Nanobody recognition of a DUF4426 domain protein

A tyrosine flanked by two cysteines sits in a loop of the target, a DUF4426 domain-containing protein from Flavobacterium. This loop and the neighbouring strands form the site for a 119-residue nanobody. All structures and binding effects described here are computed, with none measured.

Target sequence: MANKTILAFTAVCLLFACKSAPSYSKVNPLTTCEVDFKCSETLHKNASLEFKMAEYANSTATIVEQQESLVVELTKDKIVEKGIQDANYREHFLIQLADPKKTVGVSAVQKFVFGKFCYCKGEAGYFEVTDFEVSYTSNGKVGRYVITYSVPNSKIQKQKIEFELR

Starting nanobody: QVKLQESGGGLVQPGGSLRLSCASSVPISSFFGMGWYRQAPGKQRELVAGISRGGGTYYADSVKGRFTISRDDAKNTVFLQMNSLTTEDTAVYYCNAMRLTRYDFSRYWGQGTQVTVSS

Predicted complex (target, then binder):
């Protein structure tokens, strides 16, 4: 009776092994940052995205306080050397994730906004990314996301962004 | 509050020149960049020229070699010199500025100035 109870308790614990949900504190430095760009990474805890589509390239994306979600913010800024006349260029990635205590990986990606800022060929501004596929791997401490995305009705097609949370 | 005010539009004959100015109520060094858009009747607004804080420039193919964008930080003003004008250059010209902060993106527009190229 006691040995069967202990074995059953042990077996239940093994069958329902409580995985520690990750408690992310930061985004690791991007390993895919291009040579002529400066990249930055910020994790916004208790945050969500608001996207407002507007005419005349006035769409906005705002990070707002929201319990039980996170926002990963990535920027890629073209390096402009002193004395060299180059047009400024920035890419801005905003990815909302579910609370890791509830879910991680593919199903955790809730919203994706891409921003492109330049005086250049093509439209600049924020775009809500509704066409994307997610790949996720983890070693228990680090969660790695690879997102392939396209912006509908745009020349921005089959692009990729990668990041690691720890 | 950021305000942009265009001036210098008007009526000009084909082959003529105009110089547009855009005065900013704040230092233009605070912007990521500034540019000129135009919108002809029945057409969408299109980027004509842009200039970055570092001085780098962009021109649409339709205006390369004829238009020159420049900035004067001391006067908080961006200029568009338009030479060899044709009737296809007839449009409302809008000044635009972009400001990027760590957490936000802001875009500002002037009210527009009419350029008419007609004989």
């Amino acid at each position: 009776m006691a040995n069967k109870t202990i074995l059953a308790f042990t077996a239940v614990c093994l069958l329902f092994a409580c995985k520690s949900a990750p408690s992310y504190s930061k985004v690791n430095p991007l390993t895919t940052c291009e040579v002529d760009f400066k990249c930055s990474e910020t994790l916004h805890k208790n945050a969500s995205l608001e996207f407002k589509m507007a005419e005349y390239a006035n769409s906005t994306a705002t990070i707002v306080e929201q319990q039980e979600s996170l926002v990963v913010e990535l920027t890629k800024d073209k390096i402009v050397e002193k004395g060299i006349q180059d047009a400024n260029y920035r890419e801005h990635f905003l990815i909302q994730l579910a609370d890791p205590k509830k879910t991680v990986g593919v199903s955790a990606v809730q919203k994706f906004v891409f921003g492109k800022f330049c005086y250049c060929k093509g439209e600049a501004g924020y775009f809500e990314v509704t066409d994307f596929e997610v790949s996720y791997t983890s070693n228990g401490k680090v969660g790695r996301y690879v997102i392939t995305y396209s912006v509908p009705n745009s020349k921005i097609q089959k692009q990729k962004i990668e990041f690691e949370l720890r | 509050q950021v305000k942009l005010q265009e001036s210098g539009g008007g009526l000009v004959q084909p082959g003529g020149s105009l110089r547009l100015s855009c005065a900013s109520s704040v230092p233009i060094s605070s912007f990521f960049g500034m540019g000129w858009y135009r919108q002809a009747p029945g057409k969408q607004r299109e980027l004509v020229a842009g200039i970055s804080r570092g001085g780098g420039t962009y021109y649409a193919d339709s205006v390369k070699g004829r238009f020159t964008i420049s900035r004067d930080d001391a006067k908080n003003t961006v200029f568009l010199q338009m030479n060899s004008l044709t009737t296809e250059d007839t449009a409302v010209y809008y000044c635009n500025a972009m400001r990027l902060t760590r957490y936000d993106f802001s875009r500002y527009w002037g009210q527009g100035t009419q350029v008419t190229v007609s004989s």

Numbering is sequential along each chain, with no antibody scheme applied. The tyrosine is target Y119. At the start, binder L47, Y58 and M98 lie against it, while N96 and the backbone of G33 hydrogen-bond to it. Nearby, binder F32, L100 and F105 meet target F117. Mutations always belong to the binder, and each design is built from and compared with the reference, the best design so far.

The first design is G50S+L100G. In CDR2, G50 grazes target Y119, and in CDR3, L100 rests on target R90 and F117. It comes out far behind in the prediction, with no reliable binding pose. Glycine removes the leucine's nonpolar surface and loosens the loop, while serine may crowd the tyrosine. Either could be responsible.

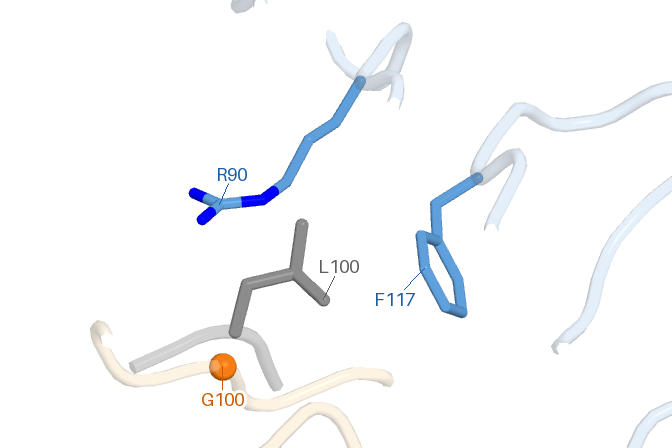
L100G beside target R90 and F117, with the old side chain gray, the new one orange and target residues blue. The close-ups each come from a single predicted structure, whose polar contacts are dashed; some don't hold up in repeat predictions, and the text doesn't count them.

G50K+D104S changes the same glycine along with CDR3 D104, which lightly touches target Y126. The prediction puts this design far behind and cannot place it with confidence. A long, charged lysine may not fit where glycine approaches target Y119, although the loss of the aspartate could also matter.

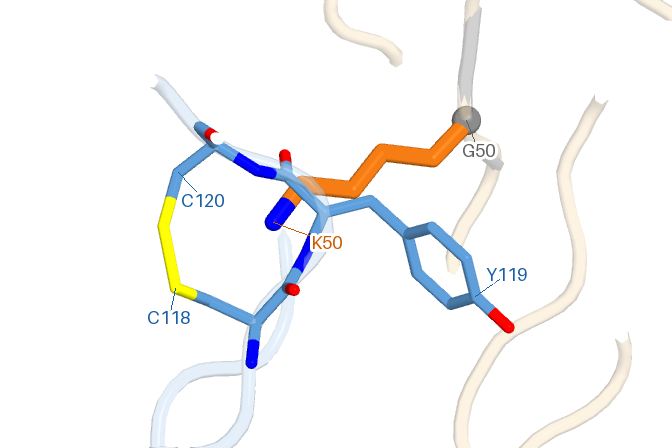
G50K laid onto the earlier pose, near target C118, Y119 and C120.

In S52R+L100I, the CDR2 serine that lies against target N88 is replaced, as is the leucine on target R90 and F117. The design comes out behind in the prediction, and its pose is uncertain. Isoleucine keeps the nonpolar character but branches closer to the backbone, and arginine adds bulk and charge, so either shape or charge might be the obstacle.

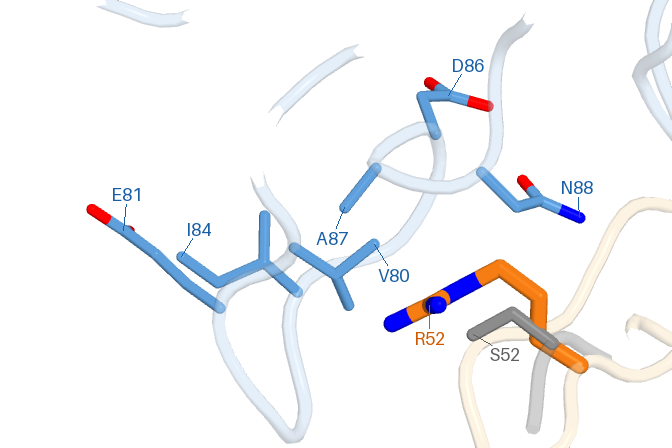
S52R near target V80, D86, A87 and N88.

Y58E+L100G alters a CDR2 tyrosine that leans on target Y119 and again removes the leucine from target R90 and F117. It falls far behind in the prediction, without a dependable pose. Both mutations take away surface that covered an aromatic ring, a plausible cost that cannot be divided between them.

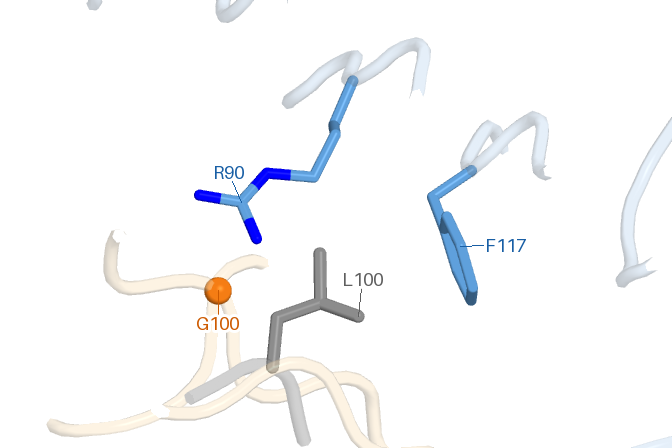
L100G with target R90 and F117.

G35F+L100R pairs a mutation in CDR1, where G35 just reaches target Y119, with another substitution of the leucine on target R90 and F117. The predicted result is far behind the reference, and no convincing complex emerges. Phenylalanine may fill space that the tyrosine needs, and arginine would bring a positive charge close to that of R90.

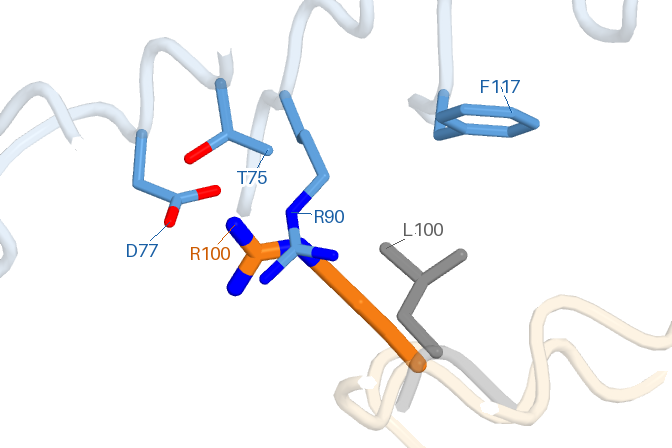
L100R laid onto the earlier pose, near target T75, D77, R90 and F117.

Both mutations of M98L+R102S lie in CDR3, where M98 presses on target Y119 and R102 skims target E73. This design comes out far behind in the prediction, with its placement unresolved. Branched leucine may follow the ring less well than flexible methionine, and serine gives up a positive charge near the glutamate.

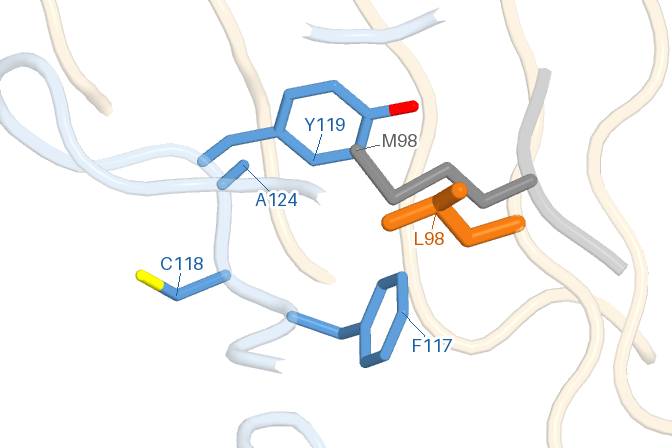
M98L among target F117, C118, Y119 and A124.

G54E+Y58S acts on CDR2, where G54 brushes target I84 and Y58 contacts target Y119. The prediction leaves it far behind and offers no trustworthy pose. Like the earlier glutamate, serine cannot supply an aromatic face at position 58. The new acid at 54 may also be unwelcome near target D86.

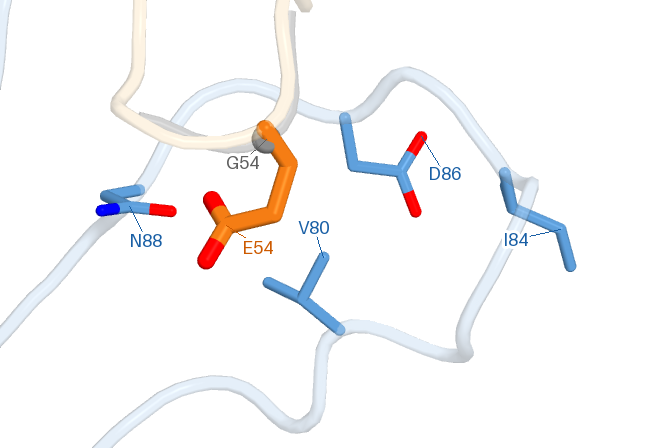
G54E laid onto the earlier pose, near target V80, I84, D86 and N88.

N96H+D104T replaces the CDR3 asparagine that hydrogen-bonds to target Y119 and the aspartate at the edge of target Y126. It comes out ahead in the prediction and becomes the reference. H96 keeps the hydrogen bond and also lies against the tyrosine. T104 lightly touches target S59, T60 and Y126, and binder L100 gains contact with Y126. Histidine's combination of a flat ring and polar nitrogens is an attractive explanation, but the threonine may share the credit.

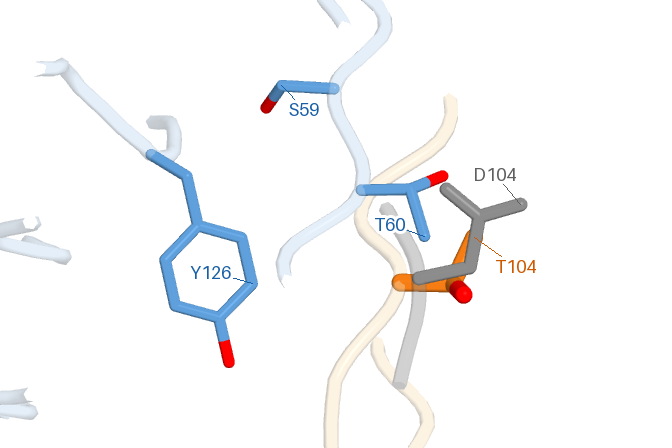
D104T near target S59, T60 and Y126, with the old binder laid onto the new pose.

G50H+Y103I changes the glycine beside target Y119 and a CDR3 tyrosine. In the reference, Y103 pairs its backbone with target A61, hydrogen-bonds to E73, and nestles among A61, I63, E73, H92 and L94. In the prediction the design lands far behind, lacking a reliable pose. Isoleucine has neither the ring nor the hydroxyl for this partly polar patch. Histidine, like serine and lysine before it, may also be too much for position 50.

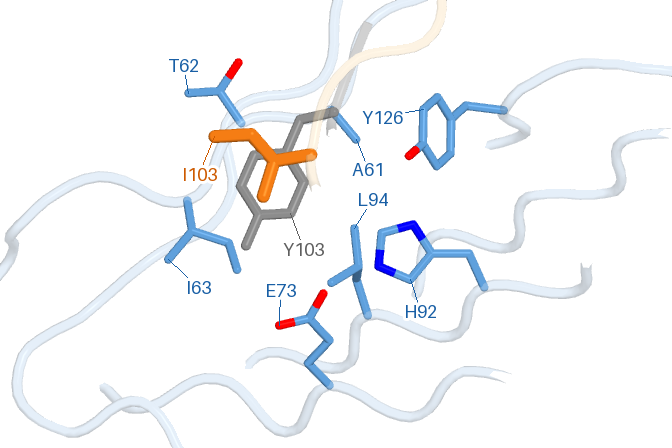
Y103I among target A61, I63, E73, H92 and L94.

In H96F+L100P, the mutated histidine both contacts and hydrogen-bonds to target Y119, and the leucine lies on target F117 and Y126. The design comes out far behind in the prediction, with no credible arrangement of the complex. Phenylalanine keeps a ring but cannot make the same bond, while proline restricts the CDR3 backbone and shortens the side chain's reach.

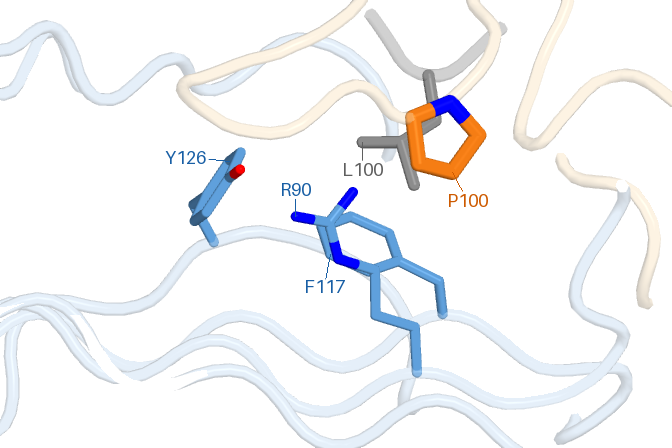
L100P near target R90, F117 and Y126.

T57I+R107Q combines a CDR2 threonine that grazes target Q85 with a CDR3 arginine whose backbone now bonds to target N58. The prediction places it ahead, and both mutations enter the reference. Q107 retains that bond and adds one to the backbone of target Y56, while I57 skims target Q85, D86 and A87. Binder L100 loses contact with target Y126, and Y103 with L94. Glutamine's amide may suit the exposed backbone, though its contribution is not isolated.

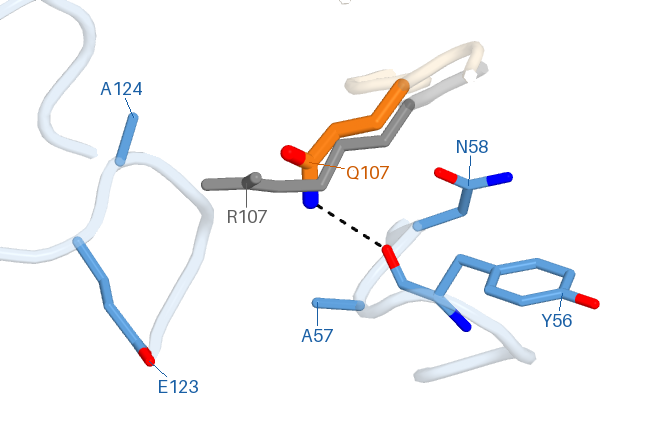
R107Q near target Y56, A57, N58 and A124.

T104H+F105Q changes adjacent CDR3 residues. T104 only brushes target S59, T60 and Y126, whereas F105 pairs its backbone with S59 and lies against F117, A124, G125 and Y126. This design ends far behind in the prediction. The pose shifts, H104 makes a backbone bond to target R90, and Q105 keeps only F117. Despite new contacts elsewhere, binder Y103 loses its pairing with target A61, F32 leaves F117, and G35 loses a backbone bond to Y119. The phenyl ring probably helps hold CDR3 in register.

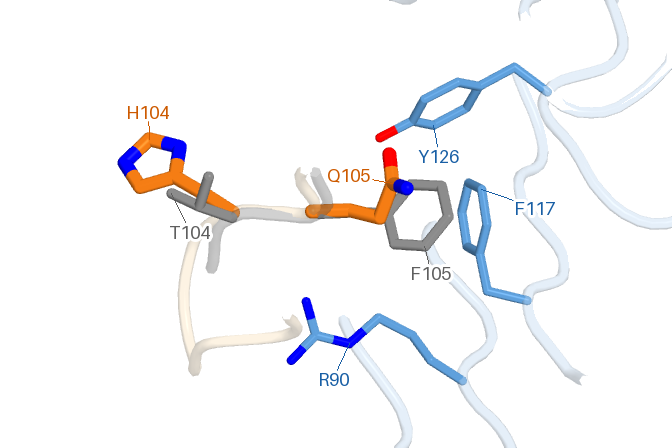
F105Q and T104H near target R90, F117 and Y126, with the old binder laid onto the new pose.

F105N+S106D replaces the same phenylalanine and a serine that barely reaches target N58. Far behind is where it comes out in the prediction. N105 hydrogen-bonds to target R90, H92 and Y126 and still touches F117 and Y126, while D106 finds no steady partner. The pose again moves, and the backbone pairings with target S59 and A61 disappear. New polar bonds apparently do not compensate for that rearrangement.

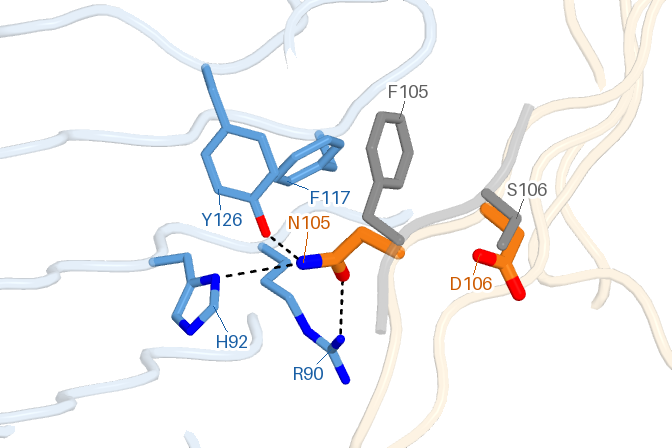
F105N and S106D near target R90, H92, F117 and Y126, with the old binder laid onto the new pose.

G56F+T104H mutates two lightly engaged residues, CDR2 G56 near target Q85, D86 and A87, and T104 near S59, T60 and Y126. It comes out about level in the prediction, and the reference stays. F56 only grazes target N88 and Y119, while H104 touches and hydrogen-bonds to T60. Unless the two effects cancel, histidine is tolerated at 104, which points to F105Q as the main cost in the earlier pair.

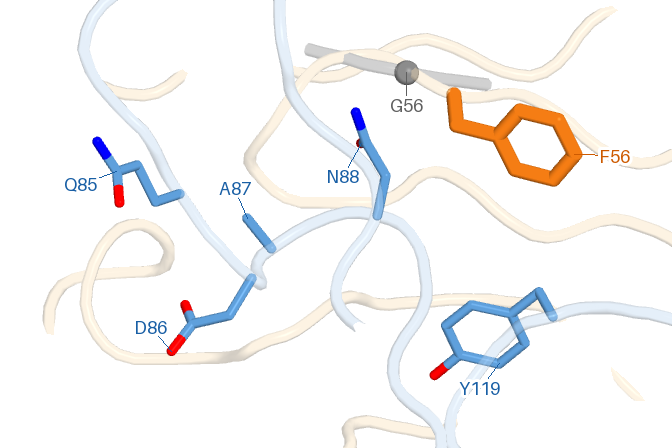
G56F near target Q85, D86, A87, N88 and Y119.

G54T+F105S alters a glycine now just touching target V80 and N88, together with the phenylalanine on target F117, A124, G125 and Y126. The prediction has it far behind. T54 meets V80, and S105 bonds to target R90 while still touching F117, but the pose shifts and binder Y103 loses its bonds to target A61 and E73. Every polar replacement at 105 has accompanied such a shift, supporting an anchoring role for the ring.

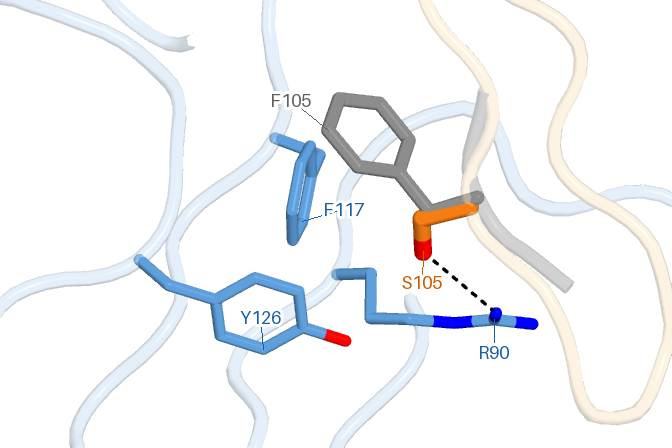
F105S near target R90, F117 and Y126, with the old binder laid onto the new pose.

S52M+S106Q lengthens two serines, one against target N88 and the other barely reaching target N58. The design comes out ahead in the prediction and takes over as the reference. M52 spans N88 and Y119, and Q106 settles against N58. Binder R53 gains a salt bridge to target D86, and the G55 backbone bonds to N88, although F32 leaves that residue. Longer neutral side chains may fill gaps here, in contrast to the charged arginine and aspartate tried earlier, but neither mutation is tested alone.

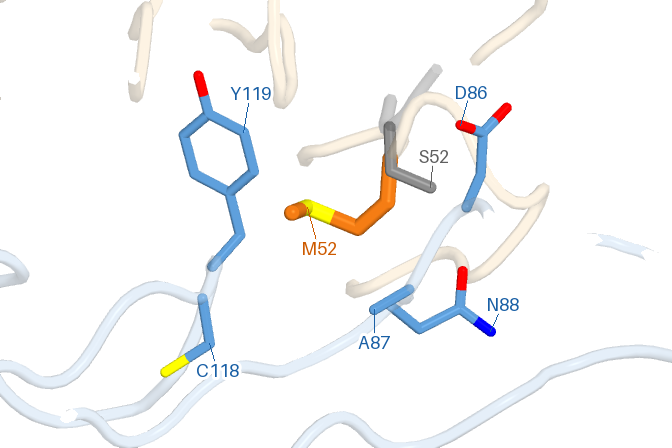
S52M near target D86, A87, N88 and Y119.

H96I+R102H replaces the histidine bonded to target Y119 and an arginine that now forms a salt bridge with target E73 and a backbone bond to Y126. It comes out far behind in the prediction. I96 only grazes Y119, H102 only grazes target A61, and binder G35 loses its backbone bond to Y119. Isoleucine, like phenylalanine, lacks a polar group, and histidine is shorter than arginine and mostly uncharged, so both losses probably matter.

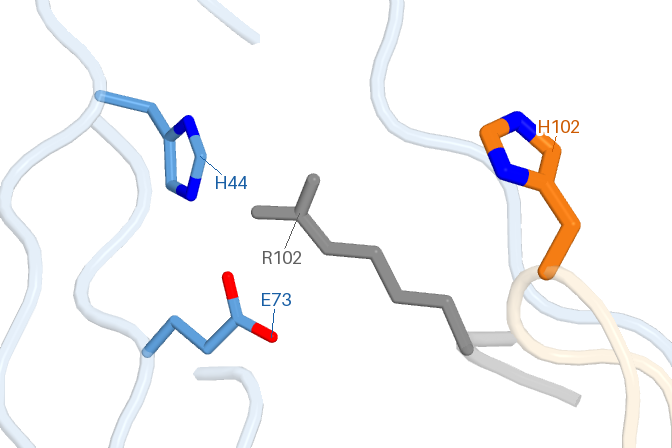
R102H near target H44 and E73.

The best design overall carries N96H+D104T, T57I+R107Q and S52M+S106Q. It comes out far ahead of the start in the prediction, with a confidently modelled interface.

Final nanobody: QVKLQESGGGLVQPGGSLRLSCASSVPISSFFGMGWYRQAPGKQRELVAGIMRGGGIYYADSVKGRFTISRDDAKNTVFLQMNSLTTEDTAVYYCHAMRLTRYTFQQYWGQGTQVTVSS

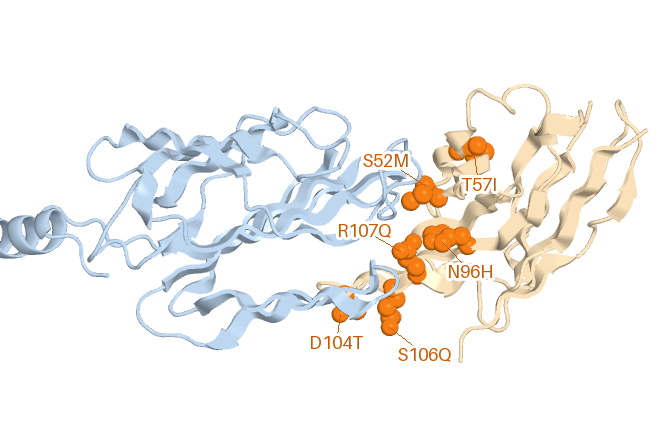
The final complex, with the target pale blue, the binder pale orange and the side chains that differ from the start as orange spheres.

The predictions favor a binder that surrounds target Y119 with complementary surface and hydrogen bonds. Binder L47, M52, Y58 and M98 supply nonpolar or aromatic contact, H96 supplies both a ring and a polar partner, and the backbone from G33 to G35 adds further bonds. On the strands, they favor phenylalanine at 105 against target F117 and Y126, leucine at 100 on F117, and tyrosine at 103 between nonpolar residues and E73, with the CDR3 backbone paired to target S59 and A61. Around the rim, binder R53 and R102 match target D86 and E73, and glutamines at 106 and 107 suit the stretch from target Y56 to N58.

The predictions disfavor polar replacements for binder F105, nonpolar ones for H96, removal of the ring at 58 or 103, loss of L100 or R102, and added side chains at G35 or G50. Because the mutations come in pairs, these preferences are inferences, best supported where different substitutions at one position share an outcome.